The target is a Phage-Barnase-EndoU-ColicinE5/D-RelE like nuclease 3 domain-containing protein from the DPANN group, possibly just one domain of it.

Target sequence: MGIIFEVIDKINRKIHLSMERWSHIRQHHPNVEYSEEVRETLLHPDKIIMDEREGVENCFKYFKHKNQKSRFLKVVVRFLNTNGFVLSAHFVRDIR

Starting minibinder, 86 residues: QEEEEEEEEEEEEDELEEEEEELFDRLFRIAFRALRRFERILRRMGISERMRERLIEEFGYYIFYEVDQEVEDEFAERRERRRRRQ

Predicted complex (target, then binder):
Amino acid sequence: MGIIFEVIDKINRKIHLSMERWSHIRQHHPNVEYSEEVRETLLHPDKIIMDEREGVENCFKYFKHKNQKSRFLKVVVRFLNTNGFVLSAHFVRDIR
Amino acid sequence: QEEEEEEEEEEEEDELEEEEEELFDRLFRIAFRALRRFERILRRMGISERMRERLIEEFGYYIFYEVDQEVEDEFAERRERRRRRQ
Repeated sequence: MGIIFEVIDKINRKIHLSMERWSHIRQHHPNVEYSEEVRETLLHPDKIIMDEREGVENCFKYFKHKNQKSRFLKVVVRFLNTNGFVLSAHFVRDIR
Repeated sequence: QEEEEEEEEEEEEDELEEEEEELFDRLFRIAFRALRRFERILRRMGISERMRERLIEEFGYYIFYEVDQEVEDEFAERRERRRRRQ
């Protein structure tokens, strides 16, 4: 299984983006042009919203130079203990 | 008059985008509940932590693949219906 990147977040948790998942994101959300946008959102989020029920975190980062209305990248991460993986990423208009 | 038509189309697209994100949010919550239930089942079966992590990751990929596909299909149909009404 191929890995595009692995990062360590601000509270020392490992998060990876698989090659399979990146391919899926590109297919369904082509305005997520670079995996670095996902990486930067995980490393330097503007906001993190936890889904307390499910142990899932939504990381958001604003990308001011995108030529589009939806400029917050929303990255959905599932953690199992101290290891996380990216489930989804797409641009949204607002953090919610 | 041409400007009014462009503004109406933009407003319709803005509404579709909001509805699309609302559907994503609803389906994401269902998907997260399914993942938690799957993890509980694996624990009751005595599946090792390492195998549970692998299985949860793969199941998560399947579920979110289906969520993205379902939302995309639904809103492709809605946008197609809007085009036919003109």

The site centers on target strands carrying the nonpolar V56, V76, L80, F85 and L87, alongside H16, K74, R78, S88 and H90. Helical residues R21, H24 and H28 also contribute, as do the basic loop residues K69, R93 and R96. The binder meets this surface with two helices.

All structures and binding effects here are inferred by computation, not observed in an experiment. Each step makes substitutions in the parent, the best design so far.

Step 1 is D25N+L35P, both in helix 1. D25 forms a salt bridge with target K74, and L35 grazes target R78 and L87. Predicted binding is severely impaired. The variant has no reliable placement on the target. Proline may break the helix and asparagine gives up a charge pair, but their effects cannot be separated.

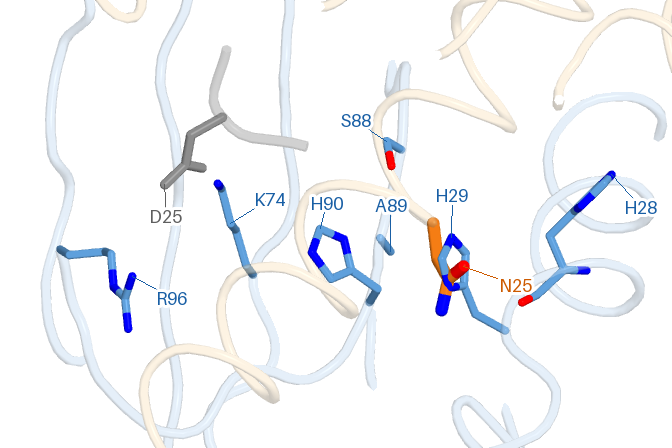
D25N overlaid on the parent's pose near target K74, H90 and R96, with the old side chain gray, the new one orange and target residues blue. In every panel, a dashed line is a polar contact in that particular model; only those that persist from model to model count as bonds in the text.

Step 2, L35F+E57D, changes the lightly engaged L35 and the helix 2 residue E57, which hydrogen-bonds to target H16 and rests against target F85. Modelled binding worsens sharply, and no convincing complex emerges. Phenylalanine could crowd the interface, or the shorter aspartate could fall short of the histidine.

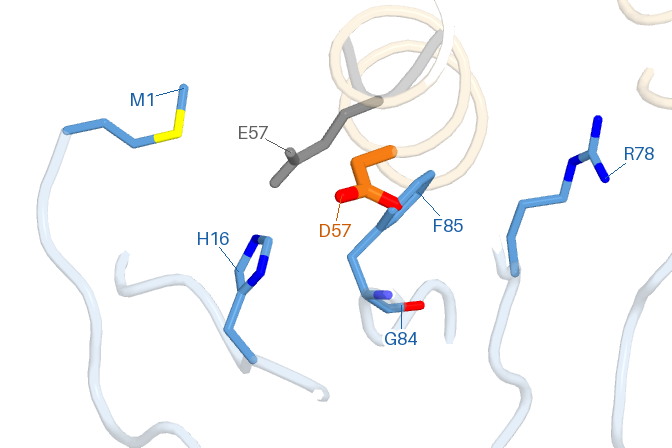
E57D overlaid on the parent's pose, beside target H16 and F85.

Step 3 is F24N+E72N. In helix 1, F24 lies against target H29; in helix 2, E72 hydrogen-bonds to target H28. Applied to the parent, the pair strongly disfavors predicted binding. The model finds no dependable arrangement. Loss of the aromatic surface is a plausible cause, as is asparagine's poor fit to helices at either position.

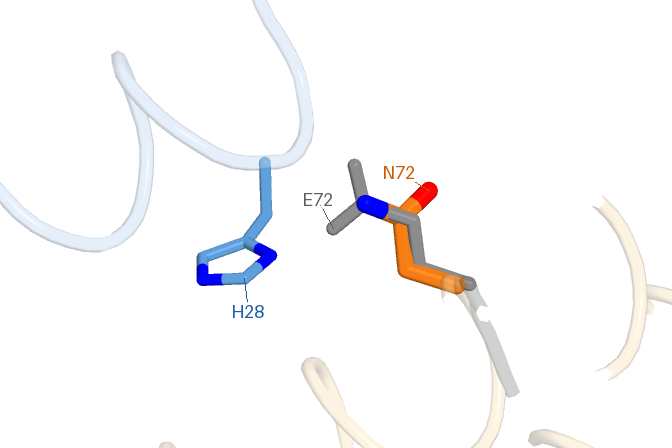
E72N overlaid on the parent's pose, beside target H28.

Step 4 makes E57N alone, replacing the glutamate that meets target H16 and F85. This substitution within the binding region is computed to disfavor binding heavily, leaving the binder's position unresolved. Position 57 is therefore sensitive in its own right, perhaps because of glutamate's reach, charge or preference for helices.

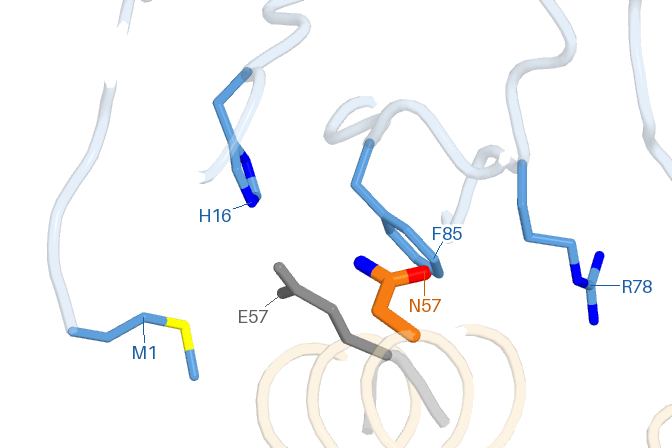
E57N overlaid on the parent's pose, near target H16 and F85.

Step 5 is D14F. Early in helix 1, D14 forms salt bridges with target K69 and R93 and leans on the latter. The model says D14F greatly weakens the interface, and it offers no trustworthy complex. A nonpolar ring probably cannot stand in for an acid between two positive side chains.

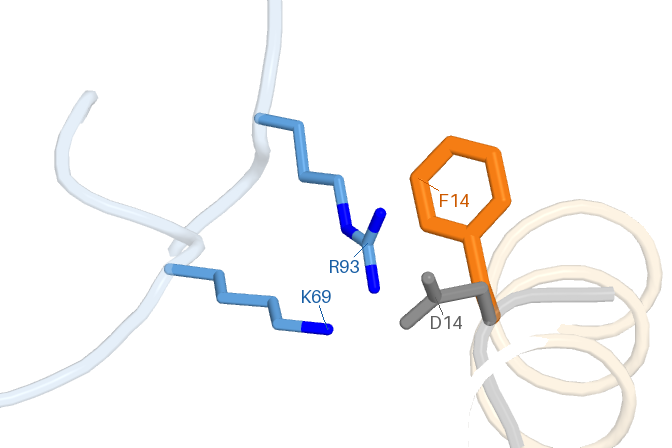
D14F overlaid on the parent's pose, with target K69 and R93.

Step 6, still on the starting design, is F28Q. This helix 1 phenylalanine sits against target V76 and H90. Predicted binding under F28Q is improved, and the variant becomes the parent. Q28 hydrogen-bonds to target K74. Elsewhere, binder F24 now meets target H90, binder D25 adds a salt bridge to target R96, and binder F64 settles against target S88. Glutamine seems to suit this partly polar patch, and removing the ring may let its neighbors seat better.

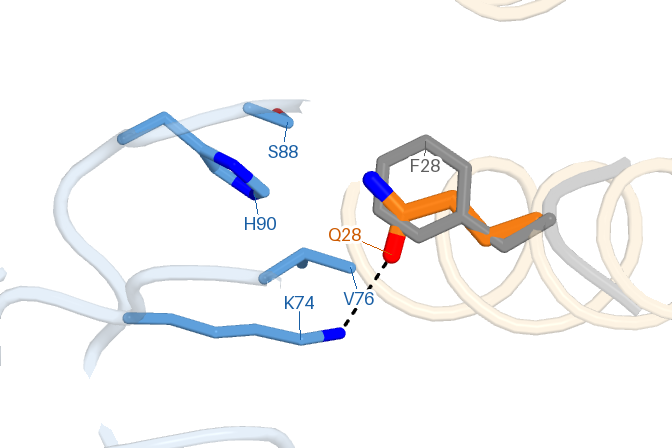
F28Q with target K74, V76, S88 and H90.

Step 7 is Y61G+E72D, in helix 2. Y61 touches target M1, S18, R21 and F85, with a hydrogen bond to the serine and a backbone hydrogen bond to the arginine. E72 bonds to target H28. Modelled binding roughly holds, and the parent is kept. G61 retains the backbone bond, and D72 still reaches the histidine. Binder E39 trades its salt bridge with target R78 for contact with target L80, binder I56 shifts from target L80 to F85, and binder E53 bonds to target N83. These adjustments may offset the missing ring.

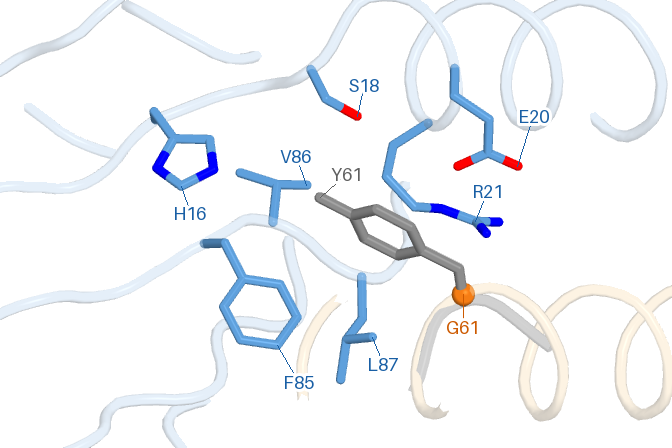
Y61G with target S18, R21 and F85.

Step 8 is E49A+E57S. In helix 2, E49 hydrogen-bonds to target N81, while E57 bonds to target H16 and contacts target M1 and F85. Applied to the parent, the pair is expected to disfavor binding strongly. No clear binding geometry remains. Step 4 makes the loss of E57 a likely cause, although E49A may contribute.

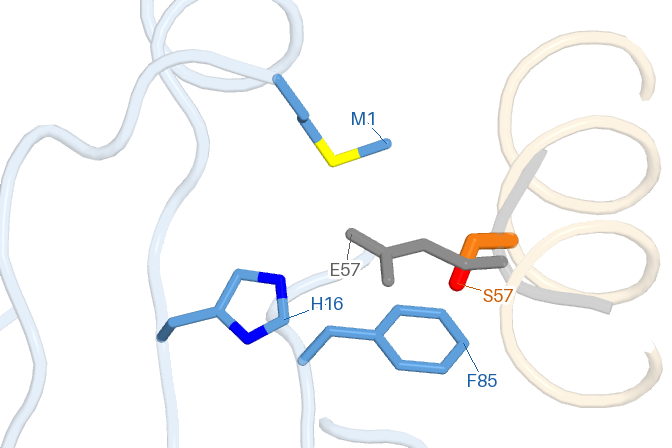
E57S overlaid on the parent's pose, with target M1, H16 and F85.

Step 9 is D25Q+R36E, in helix 1. D25 pairs with target K74 and R96. R36 lies against target R53 and E54, close to the like charge of the first and salt-bridged to the second. These substitutions have a roughly neutral influence on predicted binding and are not kept. Q25 hydrogen-bonds to the backbone of target R96, E36 still touches target R53, and binder F32 loses contact with target E54. Relief of the repulsion between arginines may balance the lost salt bridges.

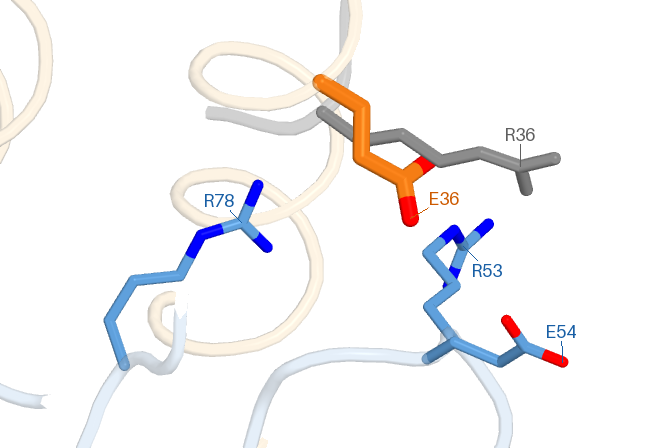
R36E with target R53, E54 and R78.

Step 10, I56V, trims a helix 2 side chain that rests on target L80. The model says the interface is about as strong as before, so the parent stays. V56 only brushes target R78 and F85, and binder E39 loses its salt bridge to that arginine. Neither that bridge nor the full bulk of isoleucine appears essential.

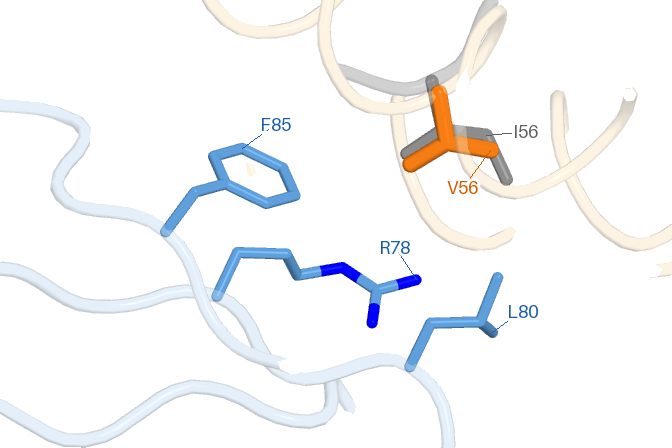
I56V with target R78, L80 and F85.

Step 11 is E21V+E72K. From helix 1, E21 contacts target V92, hydrogen-bonds to the backbone of target R93 and pairs with target R96. E72 bonds to target H28. Computed binding is badly impaired, with no credible docking. Removing two acids and adding a lysine probably suits this basic surface poorly, though neither substitution can be singled out.

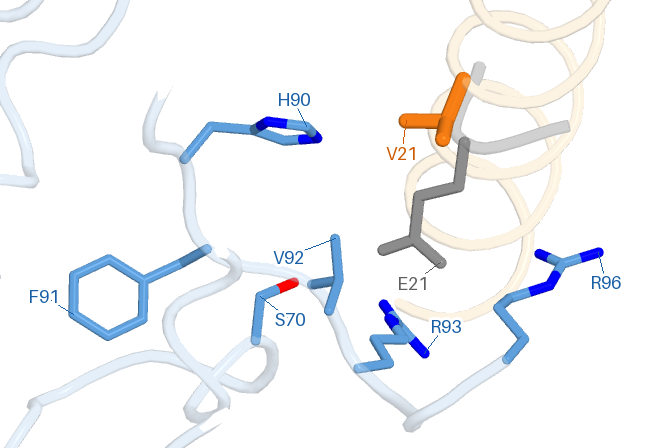
E21V overlaid on the parent's pose, near target V92, R93 and R96.

Step 12, E57P+E58F, alters neighbors in helix 2. E57 engages target M1, H16 and F85, whereas E58 hardly reaches target M1. Predicted binding worsens greatly, and the model cannot place the binder with any certainty. Proline both removes the sensitive glutamate and may kink the helix; the phenylalanine's share is unknown.

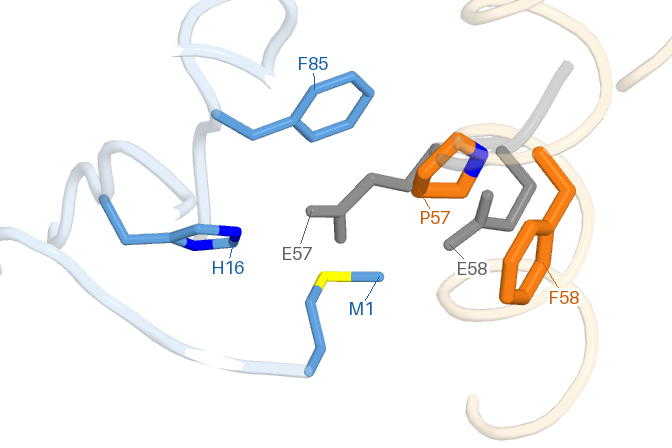
E57P+E58F overlaid on the parent's pose, with target M1, H16 and F85.

Step 13 is E22L, at a helix 1 position that just skims target R96. Applied to the parent, it is about binding-neutral in the model and is not carried forward. L22 remains at the margin. The salt bridge from binder D25 to target R96 disappears, as does the contact of binder Y61 with target M1, apparently at little cost.

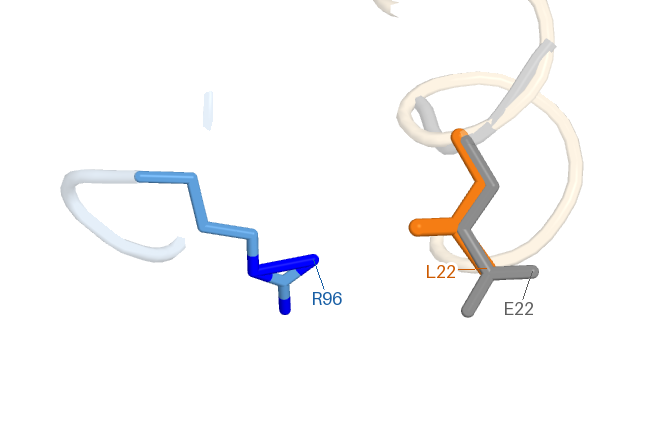
E22L beside target R96.

Step 14 is G60W+D68L, in helix 2. G60 makes glancing contact with target L87. D68 hydrogen-bonds to target H24 and H29 and lies against target H24 and H28. Within the binding region, this pair strongly disfavors predicted binding, and no well-defined complex results. Tryptophan may not fit where glycine sits, and leucine's side chain cannot hydrogen-bond to histidines; either could be responsible.

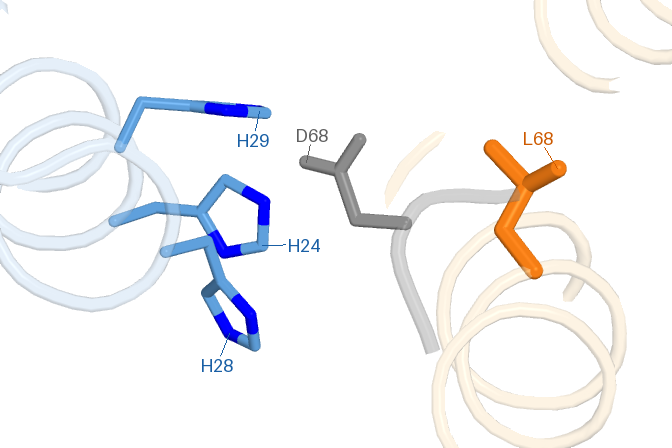
D68L overlaid on the parent's pose, among target H24, H28 and H29.

Step 15, E22I, again replaces the glutamate at the fringe of target R96. The model says it leaves the interface essentially intact, and the parent is retained. I22 scarcely contacts the arginine, binder D25 loses its bridge to it, and binder E21 gains packing with target R93. With leucine also tolerated, the charge at position 22 seems to matter little.

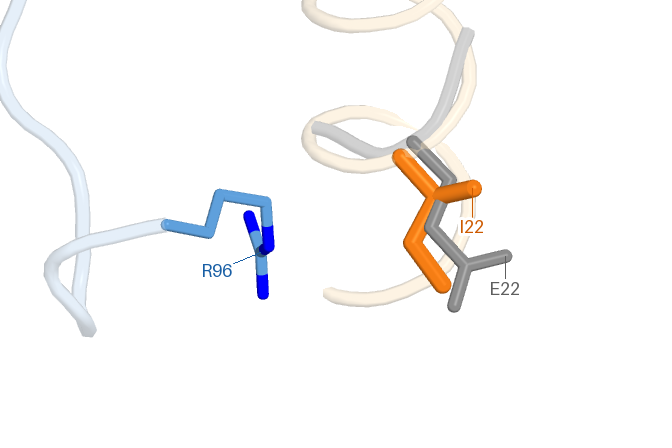
E22I beside target R96.

Step 16 is Y65D+E72D. In helix 2, Y65 rests against target H24, and E72 bonds to target H28. Predicted binding is broadly preserved, and the parent is unchanged. D65 keeps contact with target H24, adds a hydrogen bond to it and forms a salt bridge with target R21; D72 maintains the existing bond. Losses elsewhere may cancel these gains: binder E18 gives up its bridge to target R96, and binder E57 and Y61 lose packing with target M1 and S18, respectively.

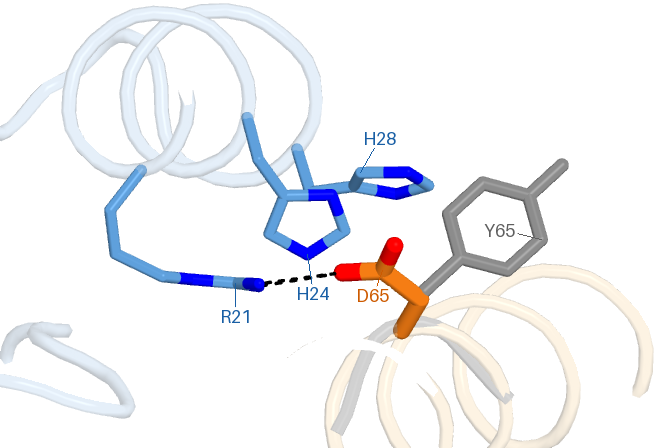
Y65D with target R21, H24 and H28.

Step 17 is E17L+E57L. E17 forms a salt bridge from helix 1 to target R93, and E57 meets target M1, H16 and F85. Modelled binding worsens steeply, without a reliable bound structure. Leucine favors helices but lacks a carboxylate, which suggests that polar contacts matter at one or both positions.

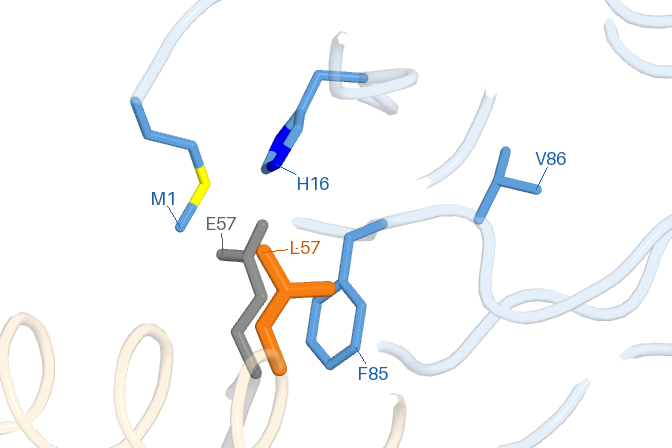
E57L overlaid on the parent's pose, near target M1, H16 and F85.

Step 18 makes Y61G alone, removing the ring that spans target M1, S18, R21 and F85. Applied to the parent, it is predicted to be about binding-neutral and is not adopted. The backbone bond to target R21 survives, binder E39, E53 and I56 rearrange as in step 7, and binder E57 loses target M1. Despite its broad contact, the tyrosine side chain appears dispensable.

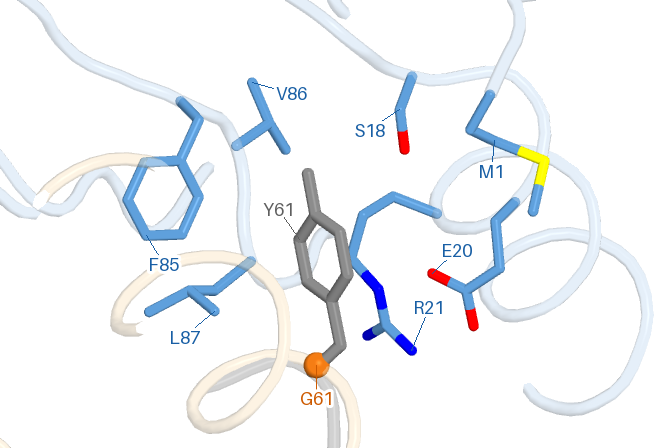
Y61G with target M1, S18, R21 and F85.

Step 19, Y61D+Y65D, replaces that same ring along with the tyrosine resting on target H24. This pair within the binding region favors predicted binding and is carried forward. D61 keeps the backbone bond to target R21, adds a salt bridge to it and hydrogen-bonds to target H24. D65 lies against target H24 and bonds to target H28. Binder Q28 gains a hydrogen bond to target S88, binder L35 meets target L87, and binder E57 exchanges packing with target M1 for H16, while binder D68 releases target H24. Small acids probably complement this arginine and histidine patch better than rings do. Step 16 hints that Y65D is insufficient, but neither substitution is tested alone, so the credit goes to the pair.

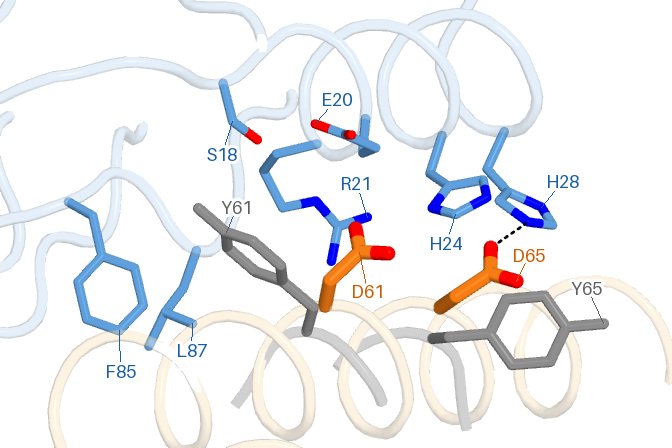
Y61D+Y65D with target R21, H24 and H28.

The best design overall is F28Q+Y61D+Y65D, predicted to bind far better than the start, with a confidently modelled interface.

Final sequence: QEEEEEEEEEEEEDELEEEEEELFDRLQRIAFRALRRFERILRRMGISERMRERLIEEFGDYIFDEVDQEVEDEFAERRERRRRRQ

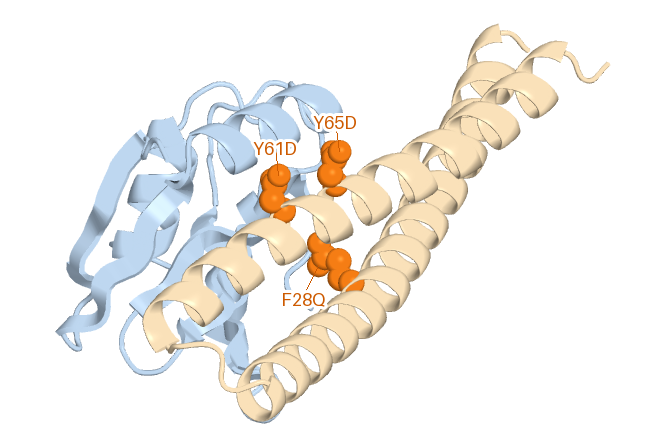
The whole final complex, with the target pale blue, the binder pale orange and the side chains of F28Q+Y61D+Y65D as orange spheres.

The predictions favor a binder with a nonpolar center and acidic flanks. In the center, binder F32 covers target V56, V76 and L87, binder L35 and F64 join it on that leucine, and binder F24 meets target H90. F32 and F64 are never varied, so their importance rests on contacts alone. Position 28 does better with glutamine than phenylalanine, within hydrogen-bonding reach of target K74 or S88.

On helix 2, the model favors glutamate at 57 against target H16 and F85, and aspartates together at 61 and 65, which join binder D68 in facing target R21 and the nearby histidines. On helix 1, it favors aspartate at 14 between target K69 and R93, with binder E10, E17, E18 and D25 supplying further salt bridges. There is latitude for leucine or isoleucine at 22, valine at 56 and aspartate at 72.

The clearest things to avoid are replacing E57, since every variant that does so fares far worse in the model, and putting phenylalanine at 14. Evidence from paired substitutions also cautions against proline in either helix, a bulky residue at 60, losing the ring at 24, and exchanging acids that form interface bonds for nonpolar or positive side chains.